Client: What is the target, and where does the binder sit?

Consultant: The target is human-type Nectin cell adhesion molecule 3, or part of it. The site is mostly strand, including target Q57, N70, V73, H75, H78, Y81 and Y123, with P83 in a loop.

Client: These are the starting sequences.

Target: MGSPRRPCAWASLLWGCLSVVLAQQVTVRHELTGYLGKKVILPCSIALTGPDVKLSQVTWVNEIGGRRQNVAVYHPSHGPYYPMEKNSRRIHFLVESLTDATLVIEHLLMTDEGTYSCEFATYPYGNEVGTTKLIVLAKPTSGAEALEVKASNVEQPVAVCTSSNGKPPARVTWQSRLNGNSSVKQTNNSDGTVTVTQHYTMIPTKEANEQQITCLVEHVALTQPESFPVRLSILCELRLWGD

Binder, a 63-residue minibinder: GDEEAKKIARELARELFEKIKGLPEPEQKEIVYKYIRKNMDVKKPGKASYIAMLTVREVKREQ

The two are predicted to dock like this:
């Protein structure tokens, strides 16, 4: 009981209590998913604790590909400003408020994908920050078709499955009972999406004609895999028999 | 656009450093904002406020 170090025990409790009371709470969603060309809303708000904390402005900053940019700033006496003003208010505050800095991104681009930080300038305690990871998805458009071929003893493509303009790239597979192989090609589209092309290659025997194989497409934007059955089209050429 | 505003802010930071250094950041911003509105052709209050914010950040880096 005689330790001089004991007088700091209740000071430690006061310190802990003051930390909890003085903590400003910024509410954001940690991760959001938006779809290419659609609207996304990035919620951001702050709950102030105590009458002595002053808000002066709120700023949105994004980090995309390692590049930081100021996206939006709001000051109640000065109004909002959008430093990336090349657009027609594609990115803007939902409301003009110091405590609700919810951001709207219209017509989402692949290049909007990144980290968005909502920063409340408080005095005297400094900035309070909430951070949202924005993931941009694109639902692929998929389909499969037979490639008309002549029967032969040489391996060649007999079907193709294409999953176009997906982000991330779709997973495309062939389900087949036949003796064939798959070959995959991915093409990066100019808008940042990926087209996946999966050929089914086999020796096109007469017996494989009209056999069914199925392309399965899996993607995070699909609630369940898409299936595309294909009936093979292998032409039997009888002219080789001299008639 | 934004690069032009950053260039202006760097120039203002050099010009106003001695006047505003050591003041609280909100006071620094208000002084810079008023300077911009009186002395420069920045018509939108929001743009002037943004440049003032950038200027205060530049002054902070110089301290």
């Amino acid at each position: 009981m005689g330790s001089p170090r004991r007088p700091c025990a209740w000071a430690s409790l006061l310190w802990g209590c003051l930390s909890v009371v003085l903590a400003q709470q910024v509410t954001v969603r940690h991760e959001l998913t938006g779809y290419l060309g659609k609207k996304v809303i990035l919620p951001c708000s702050i709950a102030l604790t105590g009458p002595d904390v002053k808000l002066s402005q709120v700023t949105w900053v994004n980090e995309i590909g390692g590049r930081r940019q100021n996206v939006a700033v709001y000051h109640p006496s000065h109004g909002p400003y959008y430093p990336m003003e090349k657009n027609s208010r594609r990115i803007h505050f939902l409301v003009e408020s110091l405590t609700d800095a919810t951001l709207v991104i219209e017509h989402l681009l692949m290049t909007d994908e990144g980290t968005y930080s909502c920063e409340f300038a408080t005095y005297p305690y400094g900035n309070e920050v909430g951070t949202t990871k924005l993931i941009v998805l694109a639902k692929p458009t998929s389909g499969a078709e037979a490639l008309e071929v002549k029967a032969s003893n040489v391996e060649q493509p007999v079907a193709v499955c294409t999953s176009s303009n997906g982000k991330p790239p779709a997973r495309v597979t062939w389900q087949s009972r036949l003796n064939g192989n798959s070959s995959v090609k991915q093409t990066n589209n100019s808008d940042g999406t990926v087209t996946v092309t999966q050929h089914y290659t086999m020796i096109p025997t007469k017996e494989a004609n009209e056999q069914q194989i199925t392309c399965l497409v899996e993607h995070v934007a699909l609630t369940q895999p898409e299936s595309f059955p294909v009936r093979l089209s292998i032409l039997c050429e009888l002219r080789l028999w001299g008639d | 656009g934004d690069e032009e505003a950053k260039k202006i802010a760097r120039e203002l930071a050099r010009e106003l450093f001695e006047k505003i250094k050591g003041l609280p950041e909100p006071e620094q911003k208000e002084i810079v904002y008023k300077y911009i509105r009186k002395n420069m052709d920045v018509k939108k209050p929001g743009k002037a406020s943004y440049i003032a914010m950038l200027t205060v950040r530049e002054v902070k880096r110089e301290q």

Consultant: All structures and binding effects here are computed, not measured.

Client: The first candidate is E30Q/Y50H/L54F. Binder Y50 hydrogen-bonds to target N70 and packs against N70, V73, Y81 and P83, while binder E30 and L54 graze target H78 and N70 respectively. What does this do to binding?

Consultant: It is predicted to impair binding severely, leaving no reliable pose. A smaller, more polar histidine may cover that patch poorly, but any of these substitutions could be responsible.

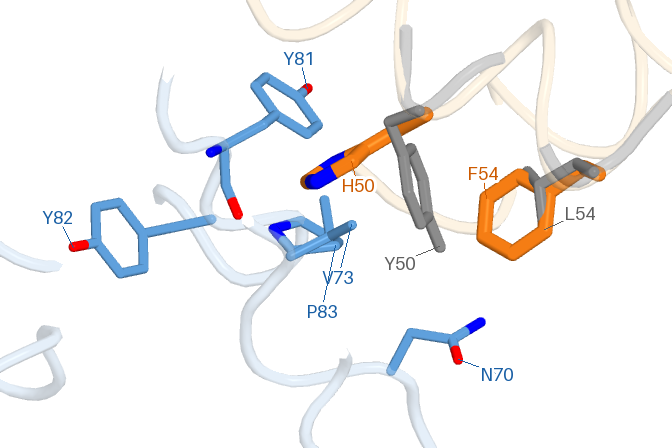
Y50H/L54F overlaid on the parent pose near target N70, V73, Y81 and P83, with old side chains gray, new ones orange and target residues blue. Throughout, dashed lines are the polar contacts of just the one model drawn; the text follows the consensus of the predictions, so the two can differ.

Client: Binder K47 rests against target Y81, and binder S49 packs and hydrogen-bonds with target H78. If we make K47R/S49H, do we lose affinity?

Consultant: Yes, predicted affinity falls sharply, and the binder finds no convincing placement. Both side chains grow, which this sequence may not accommodate.

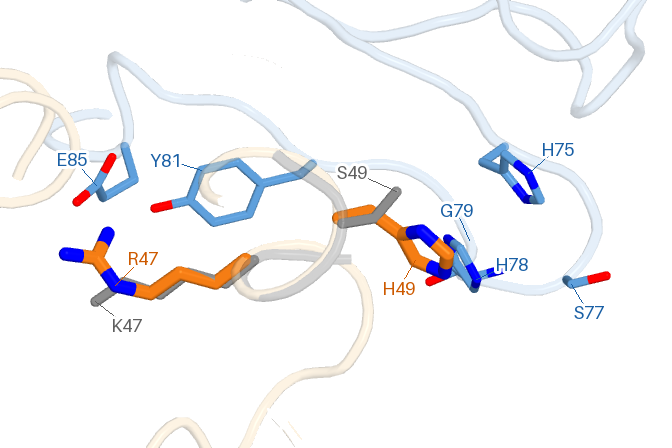
K47R/S49H overlaid on the parent pose near target H75, H78 and Y81.

Client: Binder E3, in the first helix, brushes target R67. Does E3Q make the association less stable?

Consultant: No, modelled stability is about the same. Glutamine makes no lasting contact, so the charge here seems to add little. The parent sequence stays.

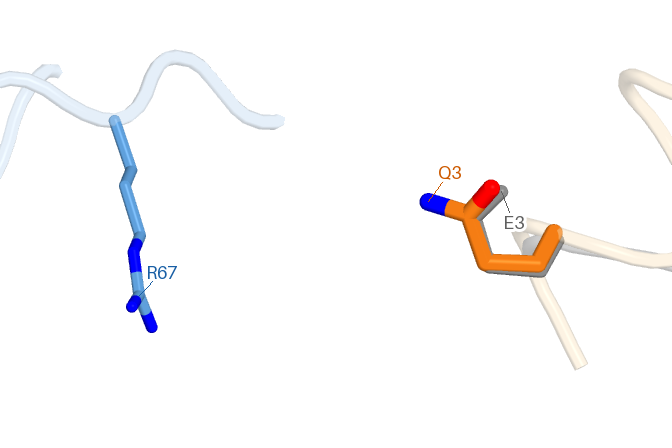
E3Q beside target R67.

Client: Binder P24, in a loop, leans on target Y123. Binder K29, in the second helix, hydrogen-bonds to target Q57 and lies against H75. Does P24S/K29I weaken or strengthen the grip?

Consultant: It strengthens the predicted grip and becomes the parent sequence. Serine still meets target Y123, while isoleucine only skims target Q57. Those contacts don't explain the gain, and neither substitution can be credited alone.

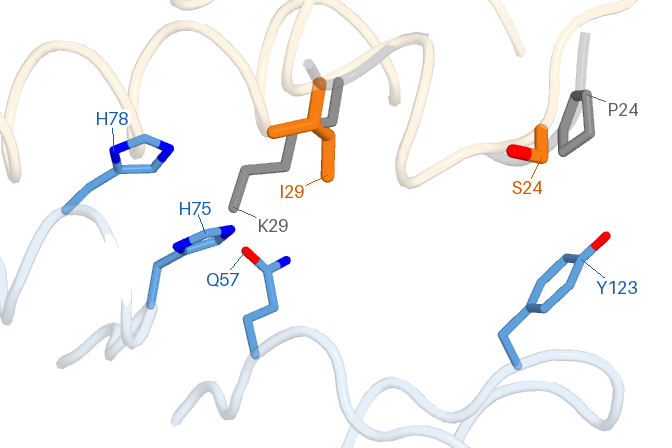
P24S/K29I with target Q57, H75, H78 and Y123.

Client: Binder K44, in a loop, has no steady contact, while binder K47 and S49 lie against target Y81 and H78 respectively. Would K44D/K47R/S49H be worth keeping?

Consultant: Yes, predicted binding improves, and all are carried forward. Binder D44 grazes target Y81, and binder R47 packs and hydrogen-bonds with that tyrosine. Binder H49 hydrogen-bonds to target Q57 and H78 and packs against H75 and H78. K47R/S49H fared badly before, so its effect apparently depends on K44D, P24S/K29I or both.

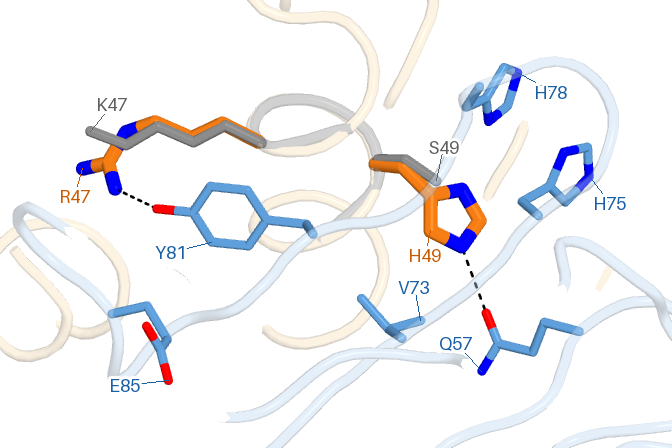
K47R/S49H with target Q57, H75, H78 and Y81.

Client: In this parent sequence, binder D2 rests on target P83, and binder E30 and R57 hydrogen-bond to target H78 and N70 respectively. Which way does D2E/E30T/R57A shift affinity?

Consultant: Steeply downward in the prediction, with no dependable pose. Alanine cannot make the arginine's hydrogen bond, and threonine may be too short to replace the glutamate's, but the effects can't be separated.

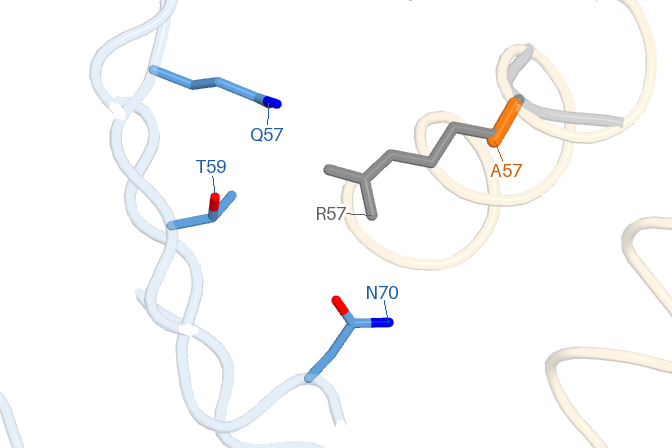
R57A overlaid on the parent pose near target Q57, T59 and N70.

Client: Binder I8, in the first helix, has no steady target contact. Explain what I8L does to binding.

Consultant: It leaves predicted binding essentially unchanged and isn't kept. Leucine also stays off the target, and a similar hydrophobic side chain probably serves the helix equally well.

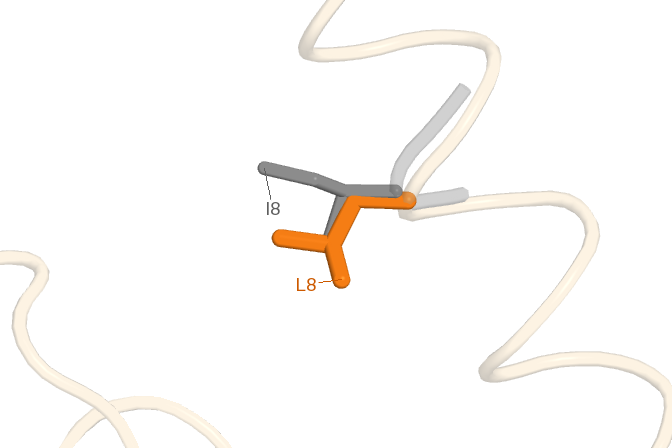
I8L, with no target residue close enough to be drawn.

Client: Binder H49, in the third helix, hydrogen-bonds to target Q57 and H78 and packs against H75 and H78. Do we lose affinity with H49L?

Consultant: Yes, computed affinity falls greatly, and no credible pose remains. Leucine offers bulk but no side-chain hydrogen bonding, which suggests this polar pocket needs more than filling.

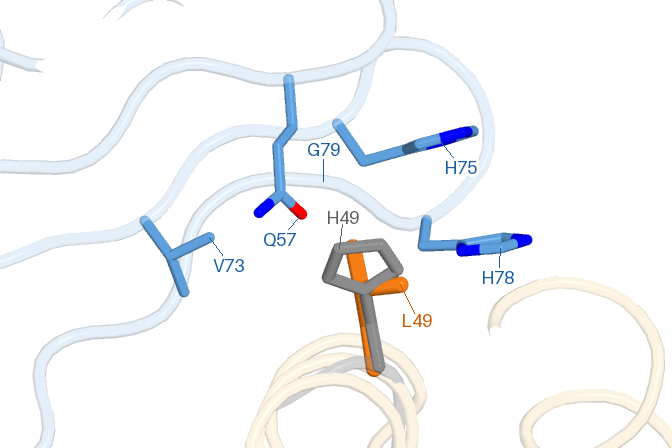
H49L overlaid on the parent pose near target Q57, H75 and H78.

Client: Binder L54, further along that helix, just reaches target N70. Does L54I destabilize the association?

Consultant: No, the modelled association becomes more stable, giving a new parent sequence. Isoleucine still only grazes target N70. Elsewhere, binder D2 gains a hydrogen bond to target Y81 and a backbone-to-backbone one with P83, while binder Y50 loses its bond to target N70. The different branching may subtly reseat the binder.

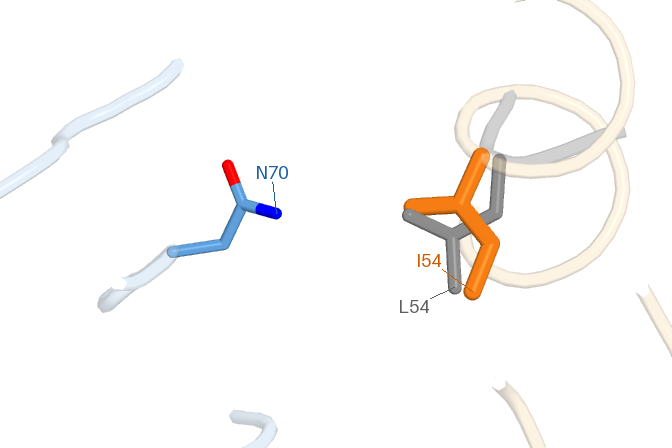
L54I beside target N70.

Client: Binder S24 now has no steady target contact. Does S24G loosen or tighten the grip?

Consultant: Neither, the expected grip is essentially unchanged, so serine stays. Glycine makes no lasting contact either, suggesting this loop side chain matters little.

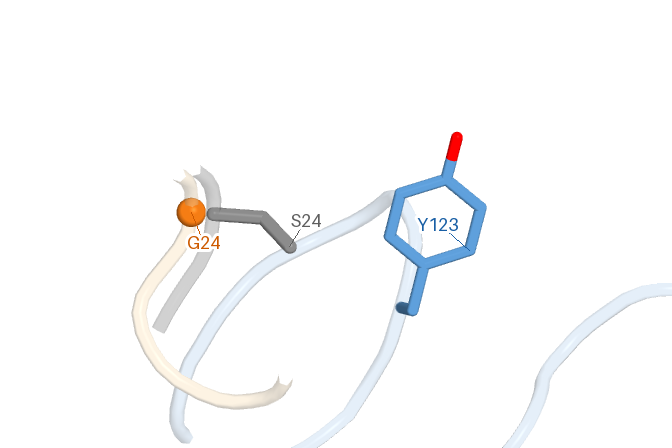
S24G near target Y123.

Client: Binder D2 hydrogen-bonds to target Y81 and P83. Binder P45 packs against target H78, and binder G46 bonds to that histidine backbone to backbone. Is D2H/P45N/G46A worth adopting?

Consultant: No, predicted binding declines drastically, with no trustworthy pose. Even alanine's methyl might crowd the close backbone approach, though losing the aspartate or the rigid proline could matter as much.

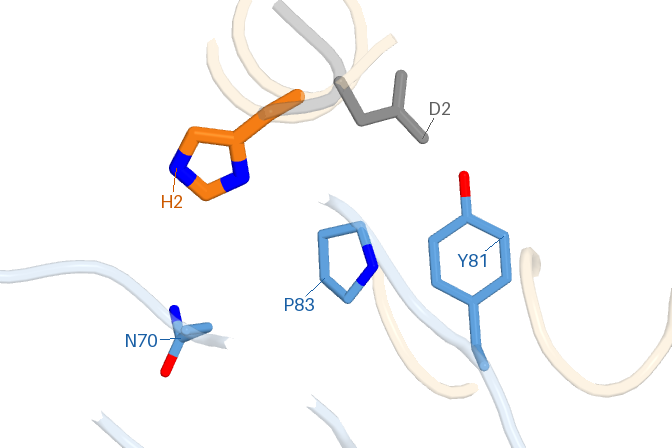
D2H overlaid on the parent pose near target N70, Y81 and P83.

Client: Binder E30 now only brushes target H78, while binder G46 has its backbone bond there. Predict how E30P/G46S shifts affinity.

Consultant: Downward; affinity likely drops a long way, and the pose becomes uncertain. Proline may disrupt the second helix, and serine may crowd the space glycine leaves free. Either could suffice.

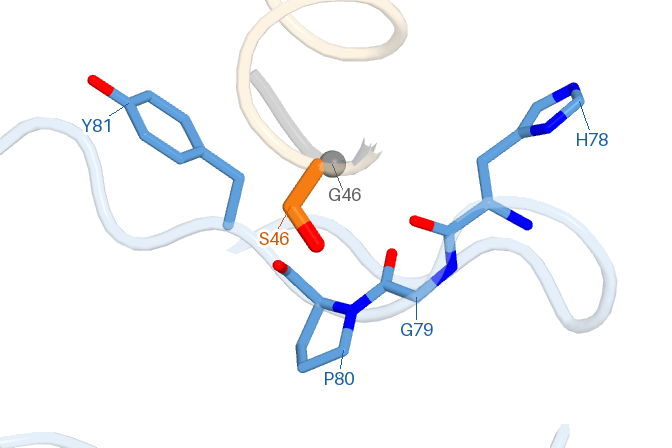
G46S overlaid on the parent pose near target H78, G79, P80 and Y81.

Client: Binder Y33 packs and hydrogen-bonds with target H78, binder Y50 covers target N70, V73, Y81 and P83, and binder M53 lies against target Q57. What does Y33F/Y50H/M53G do?

Consultant: It greatly impairs predicted binding, and no reliable pose emerges. Phenylalanine lacks the hydroxyl, histidine shrinks the ring, and glycine removes packing and favors helices poorly. The loss may be cumulative.

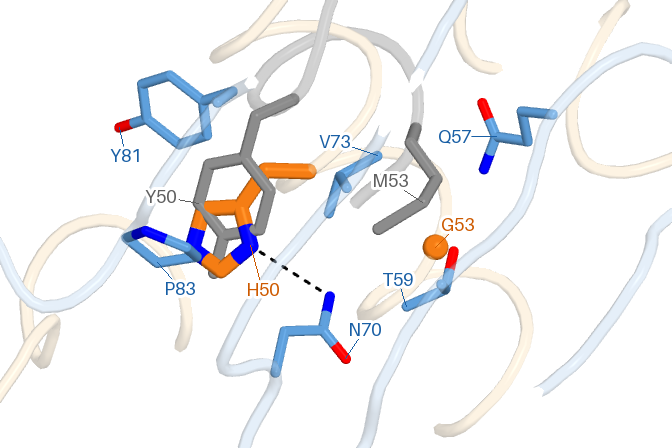
Y50H/M53G with target Q57, N70, V73, Y81 and P83.

Client: Binder Y50 and M53 have those same contacts, and binder E30 skims target H78. Does E30D/Y50F/M53Y cost affinity?

Consultant: Yes, modelled affinity falls steeply, without a convincing pose. Phenylalanine keeps the ring, so perhaps the missing hydroxyl matters, but the shorter aspartate or a bulky tyrosine beside target Q57 could equally be responsible.

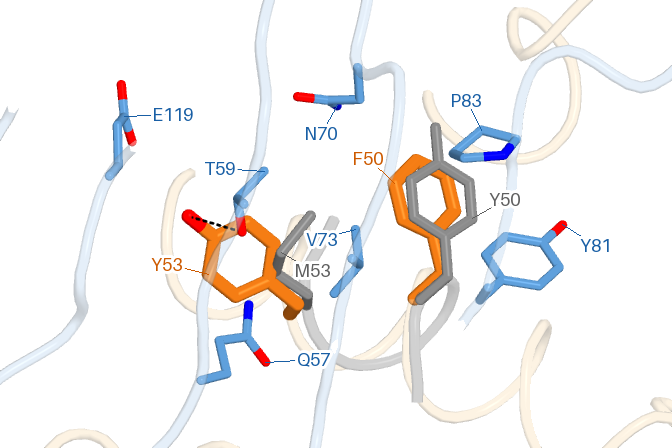
Y50F/M53Y with target Q57, N70, V73, Y81 and P83.

Client: Binder H49 hydrogen-bonds to target Q57 and packs against H75 and H78. Does H49D make the association less stable?

Consultant: Yes, far less stable in the prediction, with no dependable pose. Aspartate is polar but short and charged. Together with the leucine result, this suggests the pocket suits an uncharged polar ring.

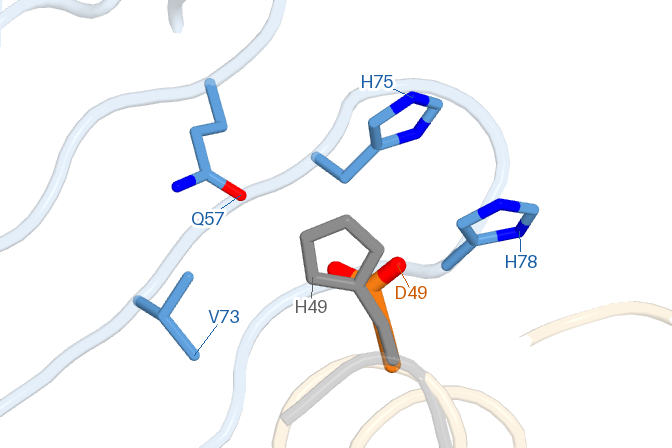
H49D overlaid on the parent pose near target Q57, H75 and H78.

Client: Which design is best overall?

Consultant: The one carrying P24S/K29I/K44D/K47R/S49H/L54I. Its predicted binding is far better than the starting design's, and its interface is modelled with confidence.

Final binder: GDEEAKKIARELARELFEKIKGLSEPEQIEIVYKYIRKNMDVKDPGRAHYIAMITVREVKREQ

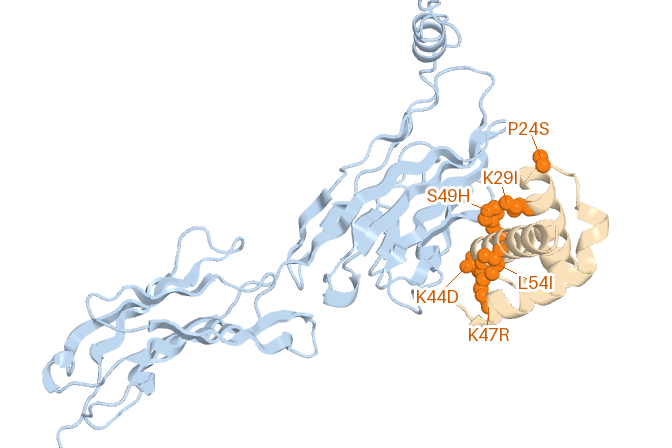
The final complex, with the target pale blue, the binder pale orange and side chains that differ from the start as orange spheres.

Client: What does this target want from a binder?

Consultant: The predictions favor surrounding target H78 with binder Y33, P45, G46 and H49, supplying a hydrogen-bonding aromatic, proline packing, a close backbone approach and a polar ring that also reaches target Q57. They favor tyrosine at binder 50 across target N70, V73, Y81 and P83, with binder R47 and D2 hydrogen-bonding to target Y81. Binder M53 packs against target Q57, binder P26 meets target S56 and Y123, and isoleucine beats leucine at binder 54.

Binder positions 3, 8 and 24 tolerate the modest changes tried. The predictions argue most directly against leucine or aspartate at binder 49. They also discourage replacing binder E30, G46, Y50 or M53, though those change only alongside other residues.